Edits to a minibinder against Mortierellaceae profilin

This site on profilin from Mortierellaceae poses a mixed chemical problem. Aromatic side chains lie beside polar loops and both ends of the chain, so a binder has to cover hydrophobic surface while leaving the nearby polar groups with hydrogen-bond partners. Every structure and outcome here is computed rather than measured.

Target sequence: MSWQQYVDDTLIGSGKVAKAAILGHDGSIWASTPDFKIPPAEGQKLEQAFTSTDDIAANGLYLLSKKYIYLRKPQENVIYAREGSNGVVCYKSSQCVIIGYYDEHHSAGNCNQIVENLGDYLLAQGF

Starting binder, 87 residues: MSLEEKVLEALRKEFLGKKSFTVKEANEGMIRIAKKYDPEGKLMGKALKKVSKELKNSKLKKAFREAPPLFLEYMLEEAEKRKKKSQ

The predicted pose of the binder on its target:
């Protein structure tokens, strides 16, 4: 198993996640689908949002220069956001951040569940 | 010394002085240390995070970063073996 296999097999292979990335807490890209290479500066701003959502609630969450409307924080370490009929779930674990993206062909709930299941597994193992 | 300190010291000794290692070698080193000091894998995540920051060479940092998924696969297999023994 590699970080890229978590993206390709666990997330994308579920059939419920359209794009995905795993970022280090410094914003470095550990793994991603080819069209989801989030710039480190955006990953670093996402890290701040887990501590306080004030900025993303006022100004939006930017991923690949697209503005996502902050929806809610279902748990302290999880953020939901939308851009039209598309959206993301961001899960902060101990070592990394997992980001799943859904489009009109996928449901938000299914995408969120797949990402949160992987995040819960990693967090339970201290990652 | 605490087990946390023993795990961290063992990881530092294993990895910080090396000029090179592969992902496979890093995984094998993590497994050896876990078997000796942390068989349930409860301490490794925190200690690995610290050692990762202490590595200076970008090639070593990258190899070290990629090993944990292999290590976690091993730990999952060991946990399942323990379940079978308790049945």
């Amino acid at each position: 198993m590699s970080w890229q296999q978590y993206v390709d097999d666990t997330l994308i292979g579920s059939g419920k996640v359209a794009k995905a990335a795993i970022l280090g807490h410094d914003g470095s890209i550990w793994a991603s689908t080819p069209d989801f290479k989030i710039p480190p500066a955006e990953g670093q701003k996402l890290e701040q949002a887990f501590t306080s959502t004030d900025d993303i609630a006022a100004n939006g969450l930017y991923l690949l220069s697209k503005k996502y409307i902050y929806l809610r924080k279902p748990q302290e370490n999880v953020i939901y956001a939308r851009e039209g009929s598309n959206g993301v779930v961001c899960y902060k674990s101990s070592q990394c951040v997992i980001i799943g993206y859904y489009d009109e062909h996928h449901s938000a709930g299914n995408c969120n569940q797949i990402v949160e299941n992987l995040g819960d597994y990693l967090l339970a193992q201290g990652f | 010394m605490s087990l946390e300190e023993k795990v961290l010291e063992a990881l530092r000794k294993e990895f910080l002085g090396k000029k090179s290692f592969t992902v496979k070698e890093a995984n094998e080193g993590m497994i050896r240390i876990a078997k000796k000091y942390d068989p349930e894998g409860k301490l490794m995540g925190k200690a690995l995070k610290k050692v990762s920051k202490e590595l200076k060479n970008s090639k070593l940092k990258k190899a070290f970063r990629e090993a944990p998924p292999l290590f976690l696969e091993y730990m999952l297999e060991e946990a399942e073996k323990r379940k079978k023994k308790s049945q």

In binder helix 3, G45 and K49 meet the target loop holding S94 and Q95, and L48 rests against target F127. Helix 4, from R65 to E73, reaches target M1, S2, W3, Y6, W30, Q125 and F127. Each variant is an edit to the best binder so far, called the reference, and is compared with it.

What R65A produces is much weaker predicted binding. In the reference, binder R65 lies against target W30 and forms a backbone hydrogen bond to target W3. With alanine, the binder cannot be placed reliably, perhaps because a methyl group cannot cover a tryptophan ring as the long arginine side chain does.

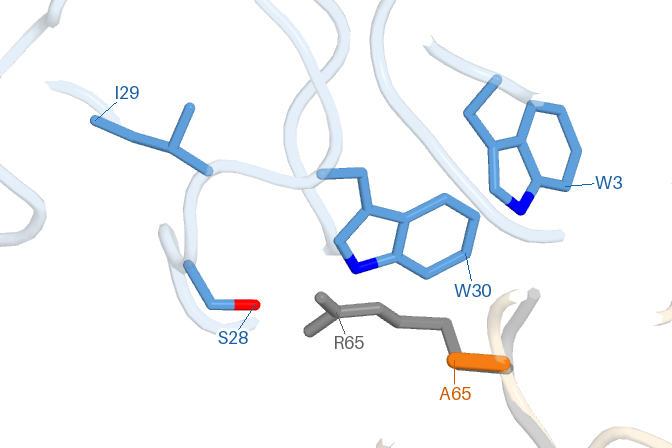
R65A laid onto the reference pose near target W3, I29 and W30, with the old side chain gray, the new one orange and target residues blue. Only one of the repeated predictions is pictured each time, with dashes for its possible hydrogen bonds; a bond that most other predictions lack is treated as absent in the text.

Variant R65S on the binder; predicted affinity falls far below the reference. No dependable binding arrangement emerges. Serine is polar, but it probably lacks the reach to replace arginine against target W30.

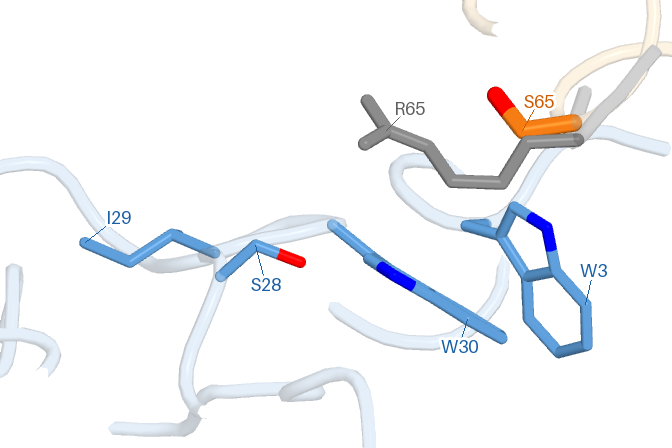
R65S laid onto the reference pose, with target W3, I29 and W30.

Incorporating K49Q is expected to reduce affinity sharply. Binder K49, in helix 3, donates a hydrogen bond to the backbone of target S94 and leans on Q95. Glutamine can also donate hydrogen bonds, yet the placement of this variant is uncertain. Its amide may fit this loop poorly.

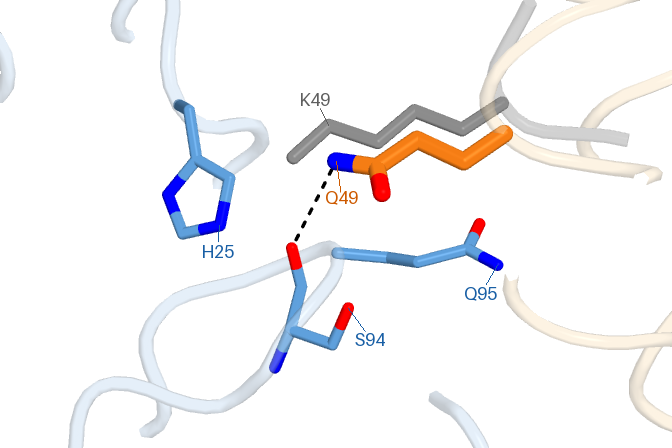
K49Q beside target H25, S94 and Q95.

Quick pass on R65V: it seems to hurt predicted binding badly, and the complex is poorly defined. Valine is hydrophobic but short and branched near the backbone, so hydrophobicity alone apparently cannot stand in for the arginine contact with target W30.

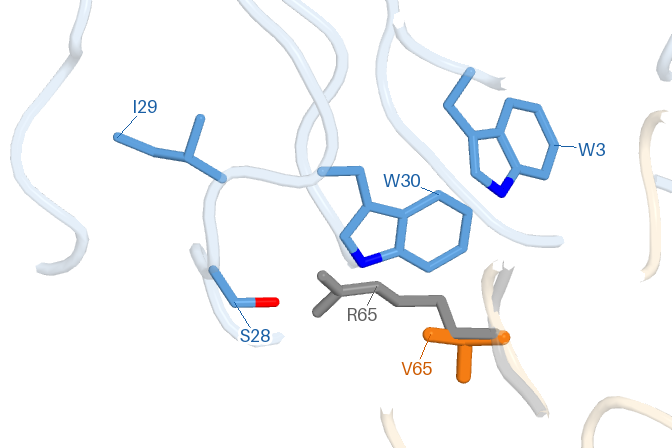
R65V laid onto the reference pose, with target W3, I29 and W30.

On this prediction, E66D would make binding stronger. Binder E66, in helix 4, only grazes target S2, W3 and W30, and aspartate grazes W3 alone. The same charge on a shorter side chain may sit more easily here, but such faint contacts do not explain the gain. E66D is carried forward into the reference.

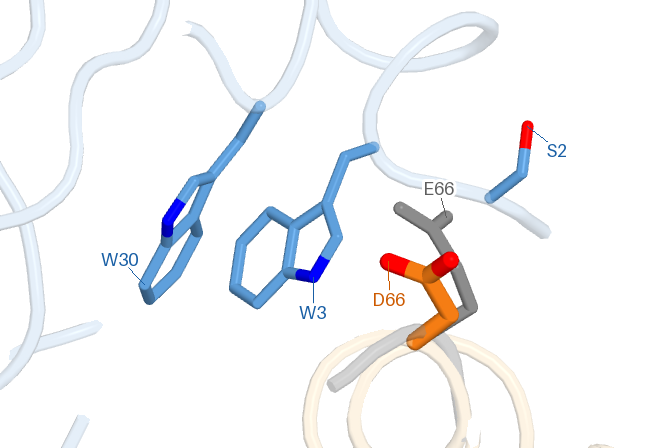
E66D beside target S2, W3 and W30.

What D66F produces is far weaker predicted binding. Binder D66 just brushes target W3, and with phenylalanine the binder finds no convincing position. Although target tryptophans are close, there may be no room for another ring.

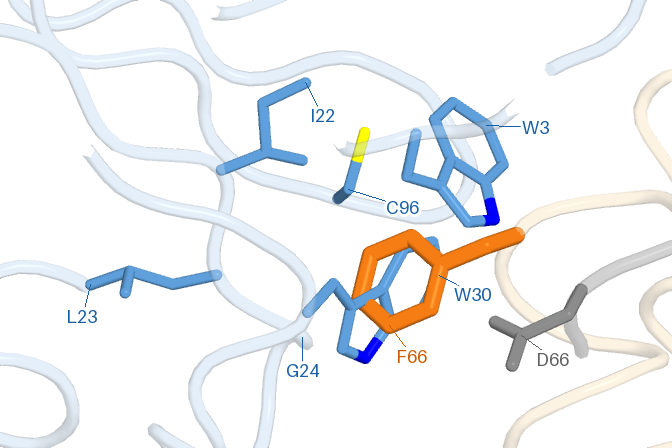
D66F laid onto the reference pose, with target residues including W3, G24 and W30.

Variant L72W on the binder; computed affinity drops steeply relative to the reference. Binder L72, in helix 4, nestles against target Q125 and F127. Tryptophan leaves the binding mode unresolved, plausibly because its rigid indole is too large for the space leucine fills.

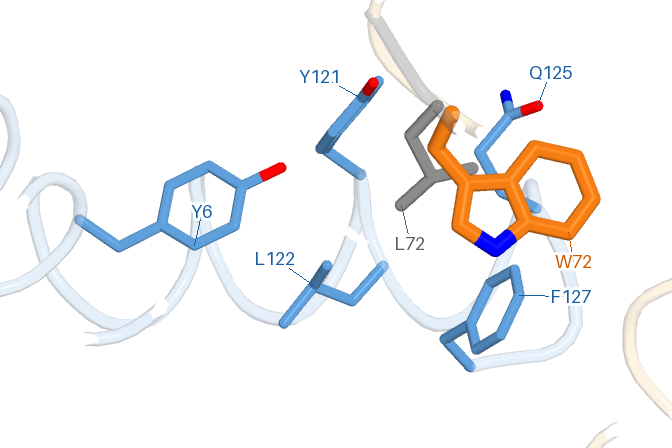
L72W laid onto the reference pose, with target Y121, Q125 and F127.

Incorporating K49Y is predicted to reduce affinity greatly. Binder Y49 still touches target Q95, but the hydrogen bond to the S94 backbone disappears and no new one replaces it. Contact without a polar interaction may be too little for this loop.

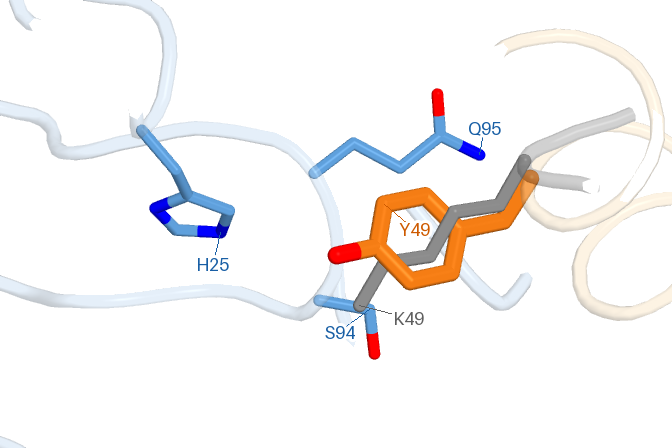
K49Y beside target H25, S94 and Q95.

Quick pass on P68M: it seems to hurt modelled binding. In helix 4, methionine keeps the proline's contact with target F127 and adds W3 and Q95. Binder L72, M75 and L76 also gain contacts with target Y121, F127 and Q125, respectively, while binder P69 loses target M1. That loss, or the loss of proline's rigidity, may outweigh the additions.

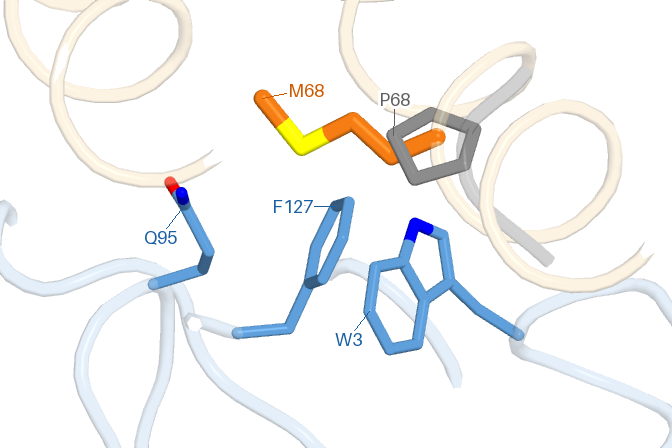
P68M among target W3, Q95 and F127.

On this prediction, L76I would make binding much weaker. In the current reference, binder L76 in helix 4 sits against target Y121, whereas the isoleucine variant has no trustworthy placement. The two residues are isomers, which points to shape: branching nearer the backbone may spoil the contact or strain the helix.

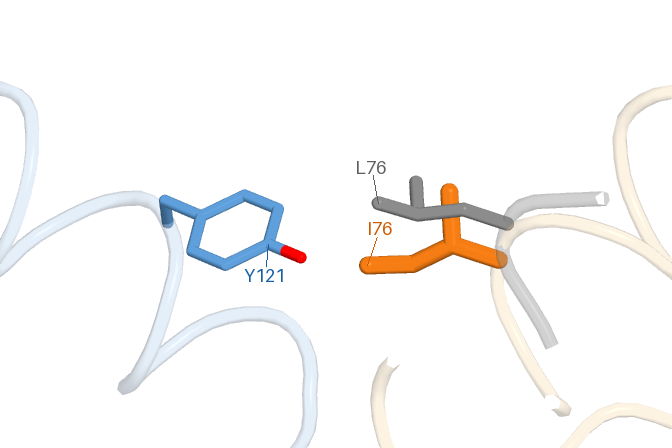
L76I beside target Y121.

What R65P produces is much weaker computed binding, with no clear bound arrangement. Proline removes the long side chain that covers target W30, as the other replacements here do. It may also distort the binder backbone that hydrogen-bonds to target W3.

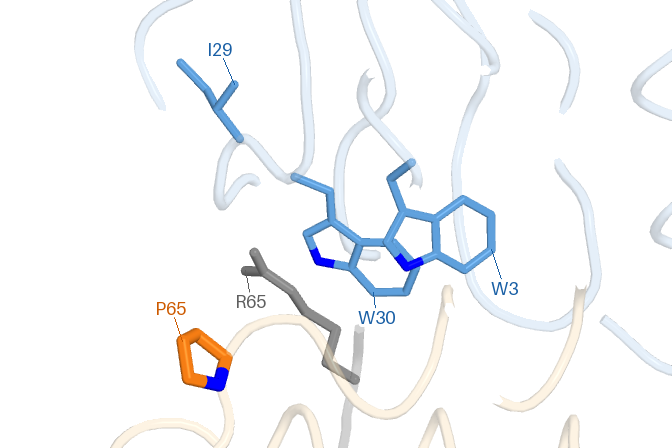
R65P laid onto the reference pose, with target W3, I29 and W30.

Variant L72E on the binder; predicted affinity is greatly decreased relative to the reference. The docking becomes uncertain. Taking leucine's place against target Q125 and F127 would probably bury part of a carboxylate, which is costly without a compensating charge.

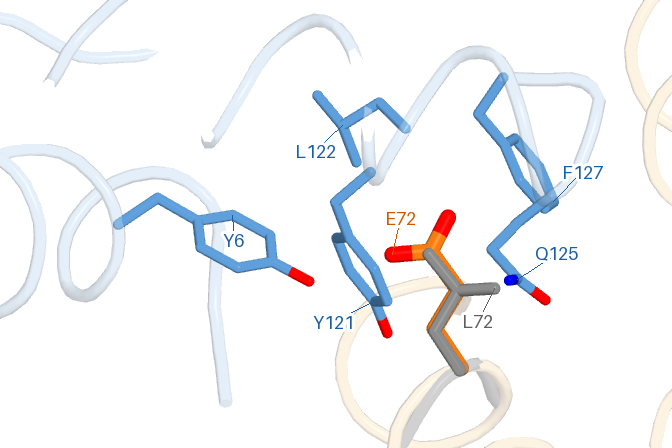
L72E laid onto the reference pose, with target L122, Q125 and F127.

Incorporating G45S is expected to cut affinity severely. Binder G45, in helix 3, hydrogen-bonds through its backbone to target Q95, and the serine variant cannot be positioned with confidence. Even a small side chain may obstruct the close approach that glycine allows.

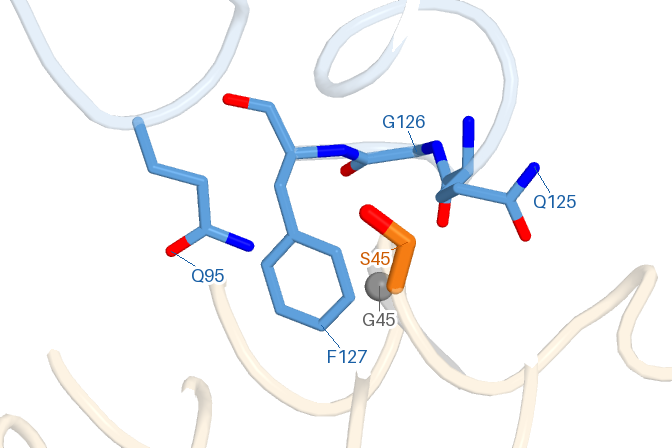
G45S laid onto the reference pose, with target Q95, G126 and F127.

Quick pass on L72Y: it seems to hurt predicted binding heavily, leaving the complex ill defined. Tyrosine joins tryptophan and glutamate as a poor substitute, suggesting that the space beside target Q125 and F127 suits a medium-sized aliphatic group.

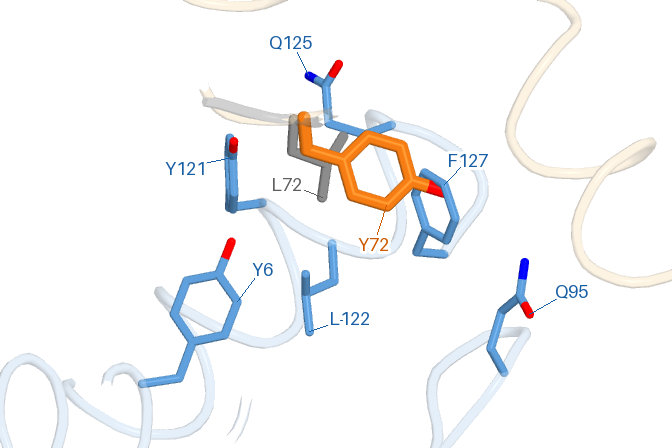
L72Y laid onto the reference pose, with target Y121, Q125 and F127.

On this prediction, L76V would make binding far weaker. No reliable complex is obtained. Valine may be too short to reach target Y121 as leucine does, and it shares isoleucine's β-branching, which helices tend to disfavor.

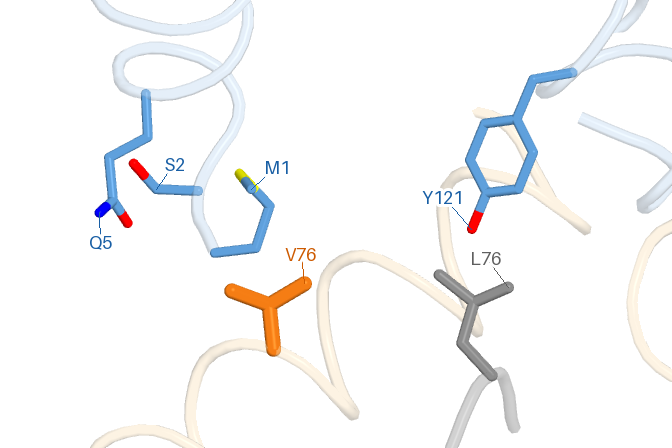
L76V with target M1, S2, Q5 and Y121.

What L48Y produces is tighter predicted binding. In helix 3, tyrosine keeps leucine's contact with target F127 and also reaches Q95. Elsewhere, binder P68 gains target W3, binder F71 gains target F127, and binder L72 gains target Y121. A ring with a polar tip plausibly suits this boundary between aromatic and amide side chains, and may help seat helix 4. L48Y joins E66D in the reference.

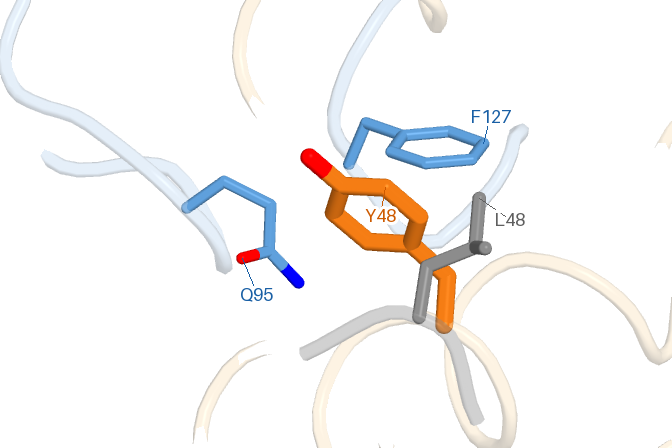
L48Y beside target Q95 and F127.

Variant K49S on the binder; predicted affinity roughly matches the reference. Serine trades lysine's hydrogen bond to the target S94 backbone, and its packing against Q95, for a hydrogen bond to Q95. Either link to the loop may suffice, although Y48, absent from the glutamine and tyrosine variants at position 49, could also contribute to the tolerance. The reference keeps K49.

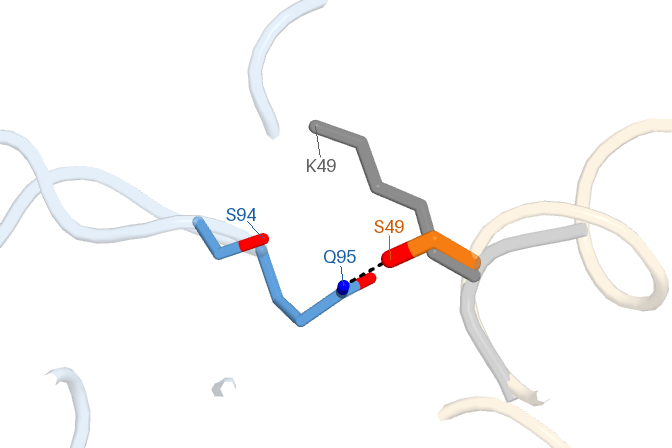
K49S beside target S94 and Q95.

The best design overall is L48Y/E66D. It is predicted to bind far better than the start, and its interface is modelled with confidence.

Final sequence: MSLEEKVLEALRKEFLGKKSFTVKEANEGMIRIAKKYDPEGKLMGKAYKKVSKELKNSKLKKAFRDAPPLFLEYMLEEAEKRKKKSQ

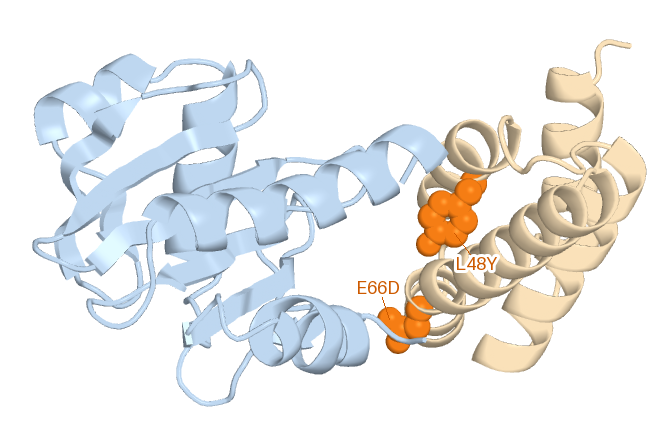
The whole final complex, with the target pale blue, the binder pale orange and the side chains changed by L48Y/E66D as orange spheres.

The predictions favor a binder that fits closely over the target's aromatic residues using helix 4. They favor the long arginine at binder position 65 against target W30, leucine at 72 against target Y121, Q125 and F127, and leucine at 76 against target Y121. Proline is preferred to methionine at 68, and aspartate to glutamate at 66. Binder P69, L70 and E73 hold the target's N-terminus and binder F71 meets target F127, though alternatives at these positions are untested.

On helix 3, the predictions favor glycine at 45, tyrosine at 48 spanning target Q95 and F127, and a residue at 49 that achieves a hydrogen bond to the target's S94–Q95 loop, as lysine and serine do. They argue against short side chains at 65, phenylalanine at 66, aromatic or acidic residues at 72, β-branched residues at 76, serine at 45, and glutamine or tyrosine at 49. Aromatic as this site is, a new ring improves predicted binding only at position 48 among those tried.